The target is a helix-turn-helix domain-containing protein from Actinomycetes, possibly a single domain of it: MSPLRYQKHLRLLSARRQLLAGDATAAQVAHTVGYTSATQFSREYRAFYGLPPVQDITRVRASTTFRDGCRSDEGAVDQAVSMSRSR

The starting binder is an antibody Fv: VH: EVQLVESGGGLIQPGGSLRLSCSASEFTISDYAMTWVRQAPGKGLEWVSIIQIAGTISYADSVKGRFSISRDDSRNTLYLQMNSLRAEDTAVYYCARYSVLSDGDNSSLDIDIWGQGTMVTVSS VL: QSALTQPPSASGSPGQSVTISCTGTRSDVRNQDEVSWYQQHPGKAPKLIISEVGKRASGVPARFSGSKSGNRASLTVSGLQTEDEADYYCSSPPKNKPYYVFGTGTKVTVL

Structure prediction before any mutation:
Amino acid sequence: MSPLRYQKHLRLLSARRQLLAGDATAAQVAHTVGYTSATQFSREYRAFYGLPPVQDITRVRASTTFRDGCRSDEGAVDQAVSMSRSR
Amino acid sequence: EVQLVESGGGLIQPGGSLRLSCSASEFTISDYAMTWVRQAPGKGLEWVSIIQIAGTISYADSVKGRFSISRDDSRNTLYLQMNSLRAEDTAVYYCARYSVLSDGDNSSLDIDIWGQGTMVTVSS
Amino acid sequence: QSALTQPPSASGSPGQSVTISCTGTRSDVRNQDEVSWYQQHPGKAPKLIISEVGKRASGVPARFSGSKSGNRASLTVSGLQTEDEADYYCSSPPKNKPYYVFGTGTKVTVL
């Protein structure tokens, strides 16, 4: 693995953890992990994870909120998935 | 030259298994999101599966639980393991690369490289 | 499985224009800014021709253009030539999904 590719991977792994922690905006996280452009960060984040930062975090939080006892990084569960409504 | 070459297609009976390979030339496969797209004879393109640079995987509902995408960085090769094959899985299978991640220049988020495809026929 | 609907066919004479629509569901309207178009000649792999609604891929002639209005994207081939006879597919990510789906496909015939 090239040193440049390795550094980009580490930045993007750190960025996701910081976004999930909930204390910082995407622009703040981009700066913290070493991007000078929020636009470049968003594009590289999407290329790495499949979704832009805000959408990825929304997907993960929506997935964990609607699933009993299970978590999935594949938060692509459509709104058509039946949710159990326990009384 | 930058190219993708699929192999491993063939004739298989329903319920059988087959593993497709996709060898990449002149780029590192793990630097890109990689996808399988299939096309049944006379039909349109159907997305099958994707593996992101981060390793996050998604499958089409029609293949979930039966197909498995993976990559081997040491061989620079993408795989599609296909189990419990059905007649409706008959198609040409394309390996494809989404656009390159570059330093501040992102010209496309689209498939820029397609292989020529490998034919899978599922028939009794 | 596709959420993107295209007309099954379109035709025109050499020199004329043909327009192909790609219509998404309401949930895909936001993602129409990420609409791509692929050209596929018989027996060949698809080839990217338009990205980001209207951005031509390298080497693609100016007679290919893309546009968007609401949940509908359009590909226009002006100055139609015989080599433009092919199948055309739009592609876009569904809302909040990390993957891309394809339109139903349009066969363009040059008369």

The site is largely helical. Its core runs from R43 to L51 of the target, where the charged R43, E44 and R46 give way to the less polar A47, F48 and Y49 and then to a loop at G50 and L51. Target R5 joins in from near the N-terminus. Binder residues are marked HC (heavy chain) or LC (light chain) and numbered sequentially along each chain. All structures and binding effects described here are computed, not measured.

In the starting complex, CDR-H2 lies against target F48 to G50, and CDR-H3 covers target R43, E44 and R46. HC D31 forms a salt bridge with target R5, as does LC E34 with target R46, while LC P98 rests on the target loop. Each design is compared with the baseline, the best design up to that point.

## Design 1: HC 53 and LC 93

HC I53->D + LC P93->I is predicted to destabilize the complex. In the baseline, HC I53 of CDR-H2 lies against target F48 and shares a backbone hydrogen bond with it, while LC P93 of CDR-L3 only grazes target R46. The variant cannot be placed reliably, so its contacts are unknown. Aspartate is costly to strip of water beside an aromatic ring, and losing proline may loosen a loop, so either change could be responsible. Neither is kept.

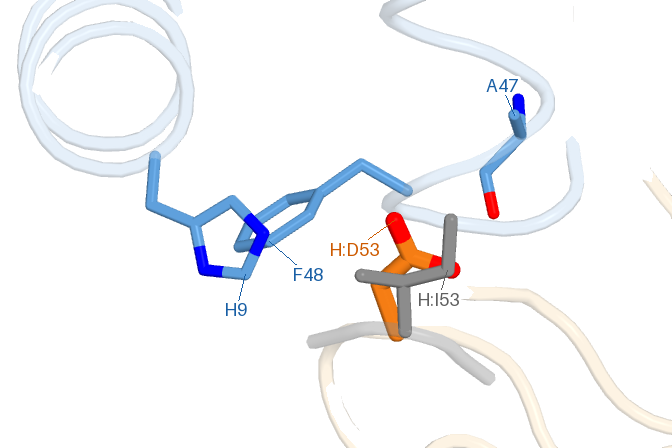
HC I53->D near target H9, A47 and F48, with the old side chain in gray, the new one in orange and target residues in blue. Each close-up shows one of several predicted models, with close polar atoms joined by dashes; the text follows the consensus of the predictions, so the two can differ.

## Design 2: HC 52 and LC 95

HC Q52->Y + LC K95->T is predicted to stabilize the complex greatly. In CDR-H2, tyrosine keeps glutamine's contacts with target Y49 and G50 and adds A47, plausibly because a broad ring covers small residues well. LC 95, in CDR-L3, has no steady contact before or after.

The binder also shifts. HC Y32 meets target R5, the HC V100 backbone hydrogen-bonds to that arginine, and HC T56 bonds to the backbone of target Y49. HC D31 loses its salt bridge, LC E34 trades target R46 for R43, and LC P98 leaves target G50. The gain cannot be assigned to either change alone, and both enter the baseline.

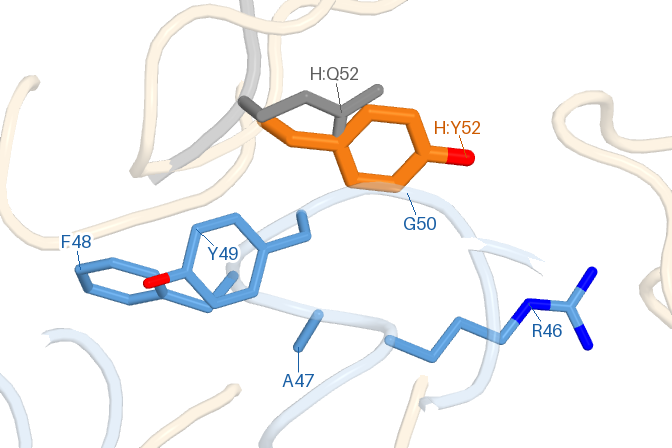
HC Q52->Y beside target R46 to G50.

## Design 3: LC 34 and LC 98

With LC E34->D + LC P98->Y, the prediction is a more stable complex. The shorter acid in CDR-L1 preserves the packing and salt bridge with target R43. In CDR-L3, proline reaches only target L51, whereas tyrosine spans G50, L51 and E74.

Elsewhere, HC I53 gains contact with target A47 and LC E52 with target R43. The hydrogen bonds from HC V100 to target R5 and from LC N96 to target Q55 disappear, as does the contact of HC L101 with target F48. Wider coverage by the ring is a plausible source of the gain, though the changes are not separated here. Both are carried forward.

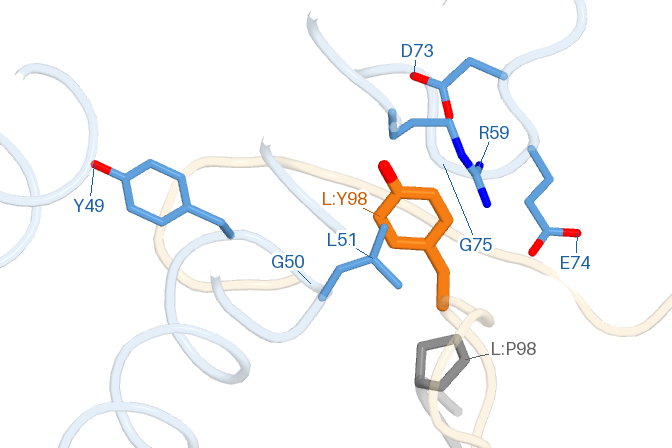
LC P98->Y with target residues including G50, L51 and E74.

## Design 4: LC 33 and LC 95

A large destabilization is predicted for LC D33->K + LC T95->K. LC D33 of CDR-L1 skims target T39 and R43, and its replacement skims only R43. Lysine at LC 95 gives up threonine's contact with target Q55. As the binder shifts, LC D34 gains a salt bridge to target R46, but that arginine loses its packing with LC P93 and its hydrogen bonds to the backbones of LC P94 and K97. Added positive charge probably sits poorly near these arginines. The baseline stands.

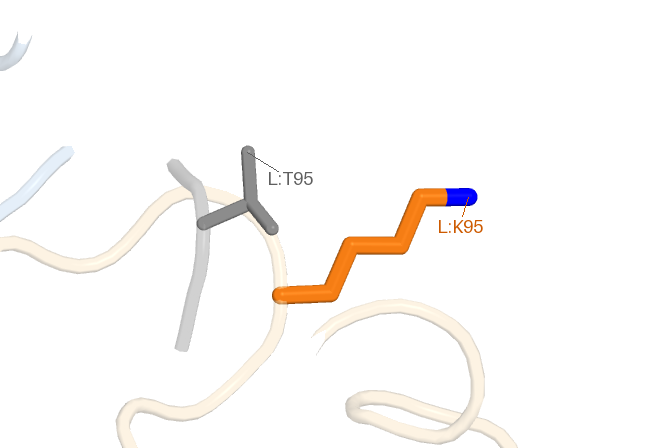
LC T95->K, with the old binder laid onto the new pose and no target residue close enough to draw.

## Design 5: LC 95 and LC 98

LC T95->H + LC Y98->N is predicted to destabilize the complex. Histidine finds no lasting contact, and neighboring LC N96 takes over at target Q55. Asparagine at LC 98 still meets target G50 and L51 but no longer E74. Both changed positions cover less of the target, which may explain the result, and the pair is dropped.

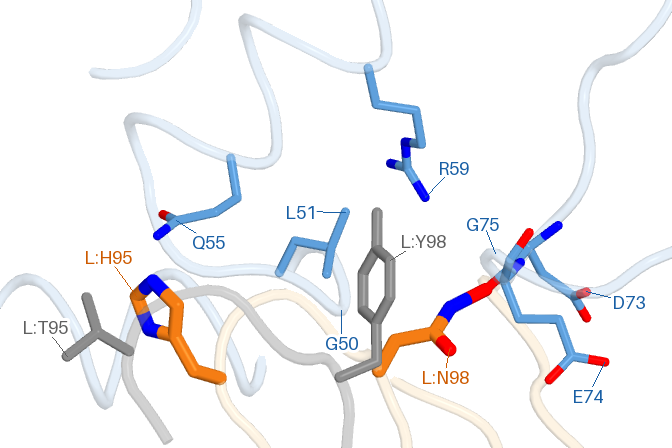
LC Y98->N + LC T95->H with target residues including G50, L51, Q55 and E74.

## Design 6: HC 100 and HC 108

The CDR-H3 pair HC V100->D + HC S108->N lowers the predicted stability of the complex. Valine lies against target E44 and A47, whereas aspartate forms a salt bridge with target R5 instead. HC 108 stays at the fringe of target R43, and HC D103 loses contact with target L4. The new ion pair may not repay the lost nonpolar packing and the cost of an acid near target E44. Neither change is retained.

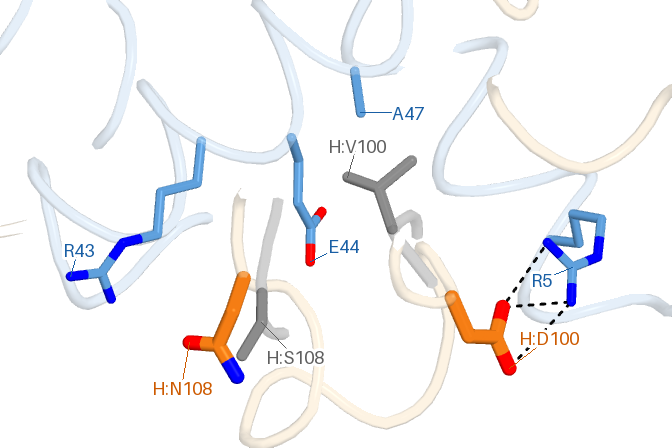
HC V100->D + HC S108->N among target R5, R43, E44 and A47.

## Design 7: HC 54 and HC 56

HC A54->D + HC T56->Q is predicted to destabilize the complex severely. In baseline CDR-H2, HC A54 nestles against target F48 and Y49 with a backbone hydrogen bond to F48, and HC T56 bonds to the backbone of target Y49. No dependable arrangement emerges for the variant. Such a close approach probably leaves little room for a carboxylate, and glutamine may be too long to reproduce threonine's bond. Both are discarded.

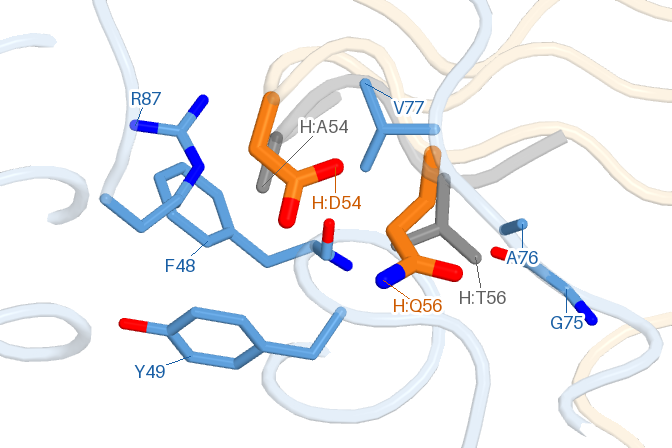
HC A54->D + HC T56->Q laid onto the earlier design's pose, with target residues including F48 and Y49.

## Design 8: HC 53 and LC 94

For HC I53->F + LC P94->Y, the complex is predicted to be far less stable. HC I53 in the current baseline contacts target A47 and F48 and bonds backbone to backbone with A47. The LC P94 backbone accepts a hydrogen bond from target R46. The variant's position is uncertain, but the larger rings could crowd the interface or reshape the loops that present these backbone groups. The baseline is unchanged.

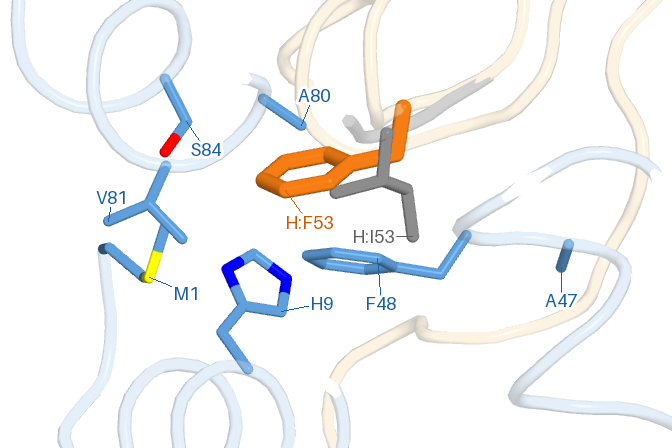
HC I53->F with target residues including H9, A47 and F48.

## Design 9: LC 95 and LC 98

LC T95->K + LC Y98->P restores two starting residues and is predicted to destabilize the complex strongly. Lysine leaves target Q55 and merely brushes R46, a like charge. Proline keeps target L51 but gives up G50 and E74. LC N96 picks up target Q55, while HC L109 comes away from target R46, so the disturbance appears to extend beyond CDR-L3. The reversions are not adopted.

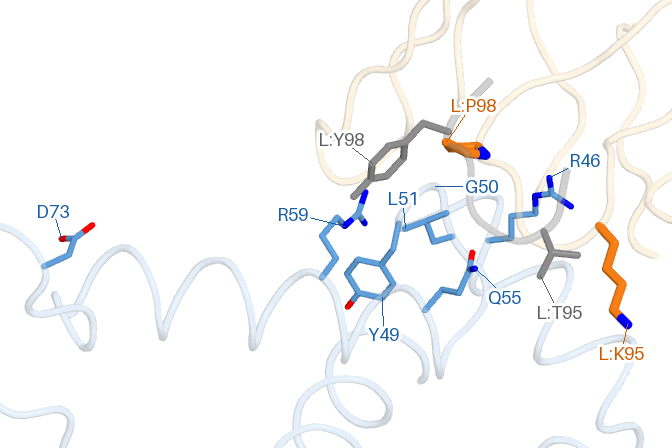
LC Y98->P + LC T95->K with target residues including R46, G50, L51 and Q55.

## Design 10: LC 95

On its own, LC T95->A is predicted to destabilize the complex. Threonine's packing against target Q55 gives way to glancing contacts with target R46, L51, P52 and Q55, and HC D103 parts from target L4. This suggests that threonine contributes through its size or hydroxyl group, beyond simply lacking a charge. Threonine stays.

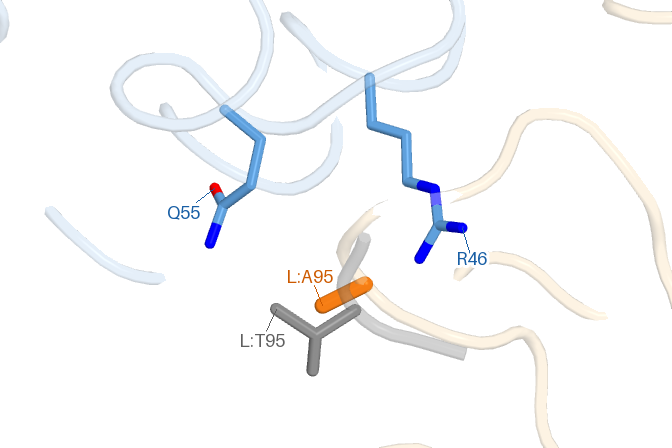
LC T95->A beside target R46 and Q55.

## Design 11: HC 59 and LC 97

Predicted stability falls with HC Y59->S + LC K97->R. HC 59, in CDR-H2, has no persistent target contact in either form, and LC 97, in CDR-L3, keeps its backbone hydrogen bond to target R46. Only the contact between HC D103 and target L4 is lost, so the interface offers no clear explanation. The pair is set aside.

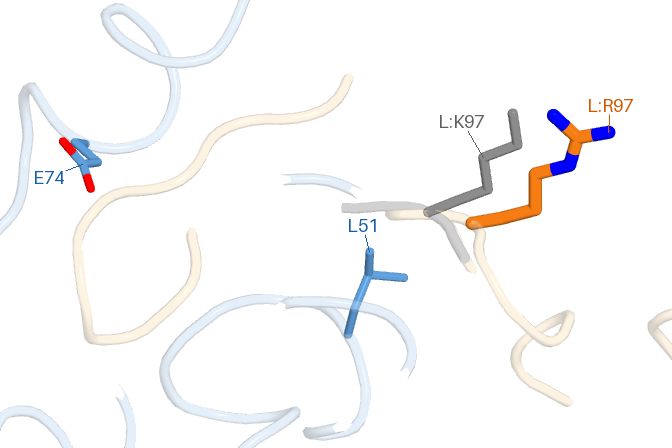
LC K97->R with target L51 and E74.

## Design 12: HC 52

The single change HC Y52->K is predicted to destabilize the complex greatly. It removes the ring that covers target A47, Y49 and G50, and the variant has no well-defined binding geometry. A flexible, charged chain is presumably a poor substitute on this uncharged patch. Tyrosine remains in the baseline.

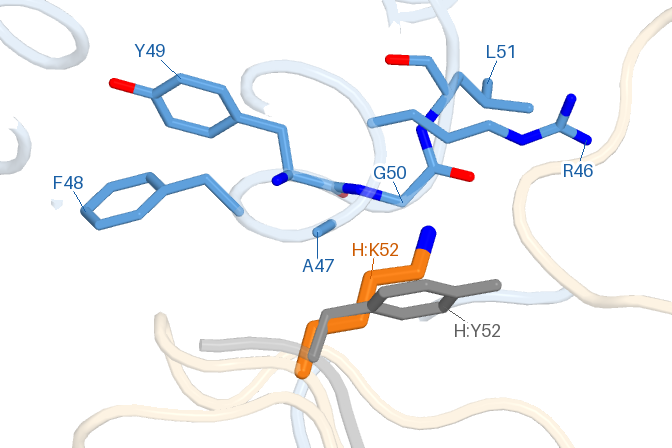
HC Y52->K laid onto the earlier design's pose, beside target R46 to L51.

## Design 13: HC 107 and LC 33

HC S107->R + LC D33->L is expected to destabilize the complex. HC S107 of CDR-H3 contacts target E44 and hydrogen-bonds through its backbone to target R43, whereas arginine only grazes target Q40 and R43. LC 33 remains marginal to target T39 and R43. The HC S102 backbone loses its bond to target K8, and HC D103 leaves target L4. A bulky cation beside target R43 may unsettle CDR-H3, although removing the LC acid could also matter. Neither is kept.

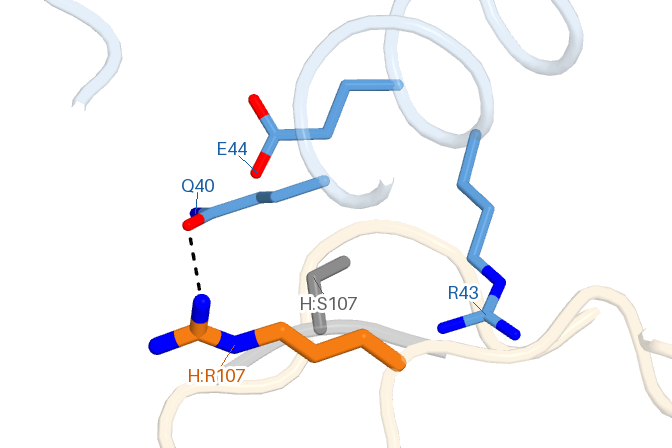
HC S107->R near target Q40, R43 and E44.

## Design 14: HC 108

A less stable complex is predicted for HC S108->V. Serine and valine both make only faint contact with target R43, so the contacts do not explain the result. A branched, nonpolar side chain may suit the shape or exposure of CDR-H3 less well. Serine is retained.

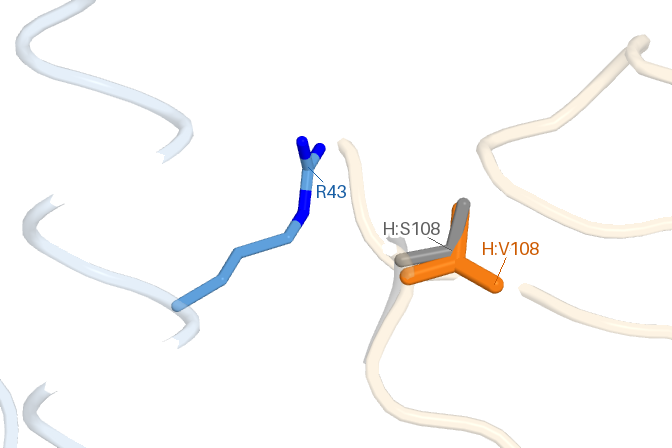
HC S108->V beside target R43.

## Design 15: LC 98

LC Y98->P alone is predicted to destabilize the complex. Proline holds target L51 without reaching G50 or E74, and HC I53 loses its packing against target A47. This isolates a benefit of the tyrosine, which stays. The penalty is smaller than in design 9, implying that lysine at LC 95 adds a cost there.

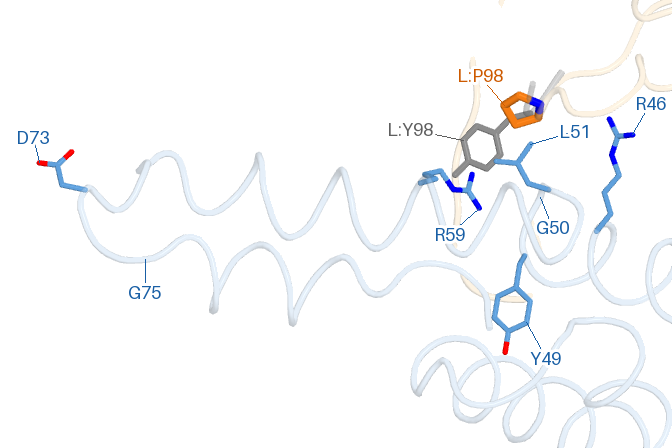
LC Y98->P with target residues including Y49, G50, L51 and R59.

## Design 16: HC 102

HC S102->Q is predicted to stabilize the complex. This CDR-H3 position gives up its backbone hydrogen bond to target K8, and glutamine only skims target Q40, but the binder settles differently. HC V100 meets target R43, LC D34 adds a salt bridge to target R46, and the LC N96 backbone bonds to target Q55. Packing is lost between HC V100 and target A47, HC D103 and target L4, and LC E52 and target R43. The benefit seems to come from this rearrangement more than from glutamine's own contact. The change joins the baseline.

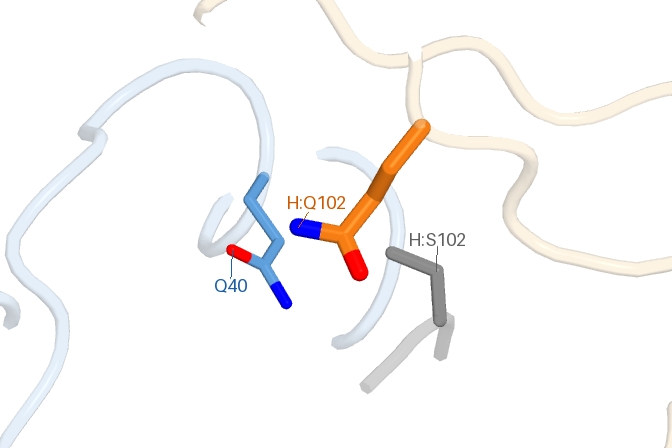
HC S102->Q near target Q40, with the old binder laid onto the new pose.

## What the target favors

Design 16 is the best overall: VH: EVQLVESGGGLIQPGGSLRLSCSASEFTISDYAMTWVRQAPGKGLEWVSIIYIAGTISYADSVKGRFSISRDDSRNTLYLQMNSLRAEDTAVYYCARYSVLQDGDNSSLDIDIWGQGTMVTVSS VL: QSALTQPPSASGSPGQSVTISCTGTRSDVRNQDDVSWYQQHPGKAPKLIISEVGKRASGVPARFSGSKSGNRASLTVSGLQTEDEADYYCSSPPTNKYYYVFGTGTKVTVL

It carries HC Q52->Y + HC S102->Q + LC E34->D + LC K95->T + LC P98->Y. Its interface is modelled with confidence, and the complex is predicted to be far more stable than the starting one.

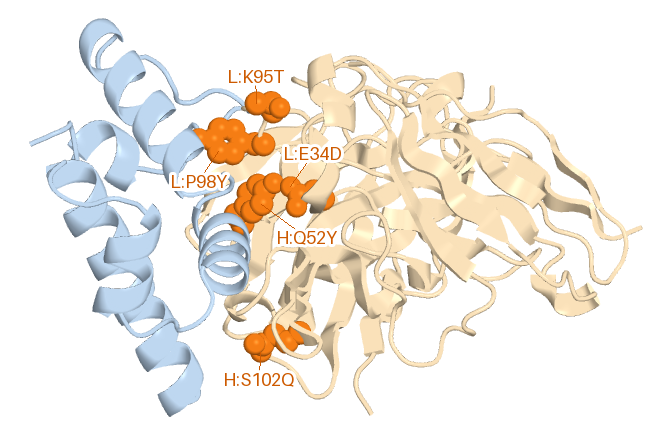
The whole final complex, with the target in pale blue, the binder in pale orange and side chains that differ from the start as orange spheres.

The predictions favor uncharged, closely fitting side chains over target A47 to L51. Tyrosines at HC 52 and LC 98 are each supported by a single change. Beside them, HC I53, A54 and T56 hydrogen-bond to the target backbone, and designs that put acids or larger residues there fare worse, though always with a second change present.

Around target R43 and R46, the favored design combines acids with nonpolar packing. LC D34 pairs with both arginines and LC E52 with R43, while HC V100, HC L109 and LC P93 lie against one or both. At the edges, HC D31 and Y32 hold target R5, and the LC N96 backbone bonds to target Q55 and R59. Positions with little direct contact also count: the predictions prefer threonine at LC 95, serine at HC 108 and glutamine at HC 102.

They argue against lysine at HC 52 or LC 95 and, less directly, against new positive charge near the target's arginines or added bulk where the two backbones meet.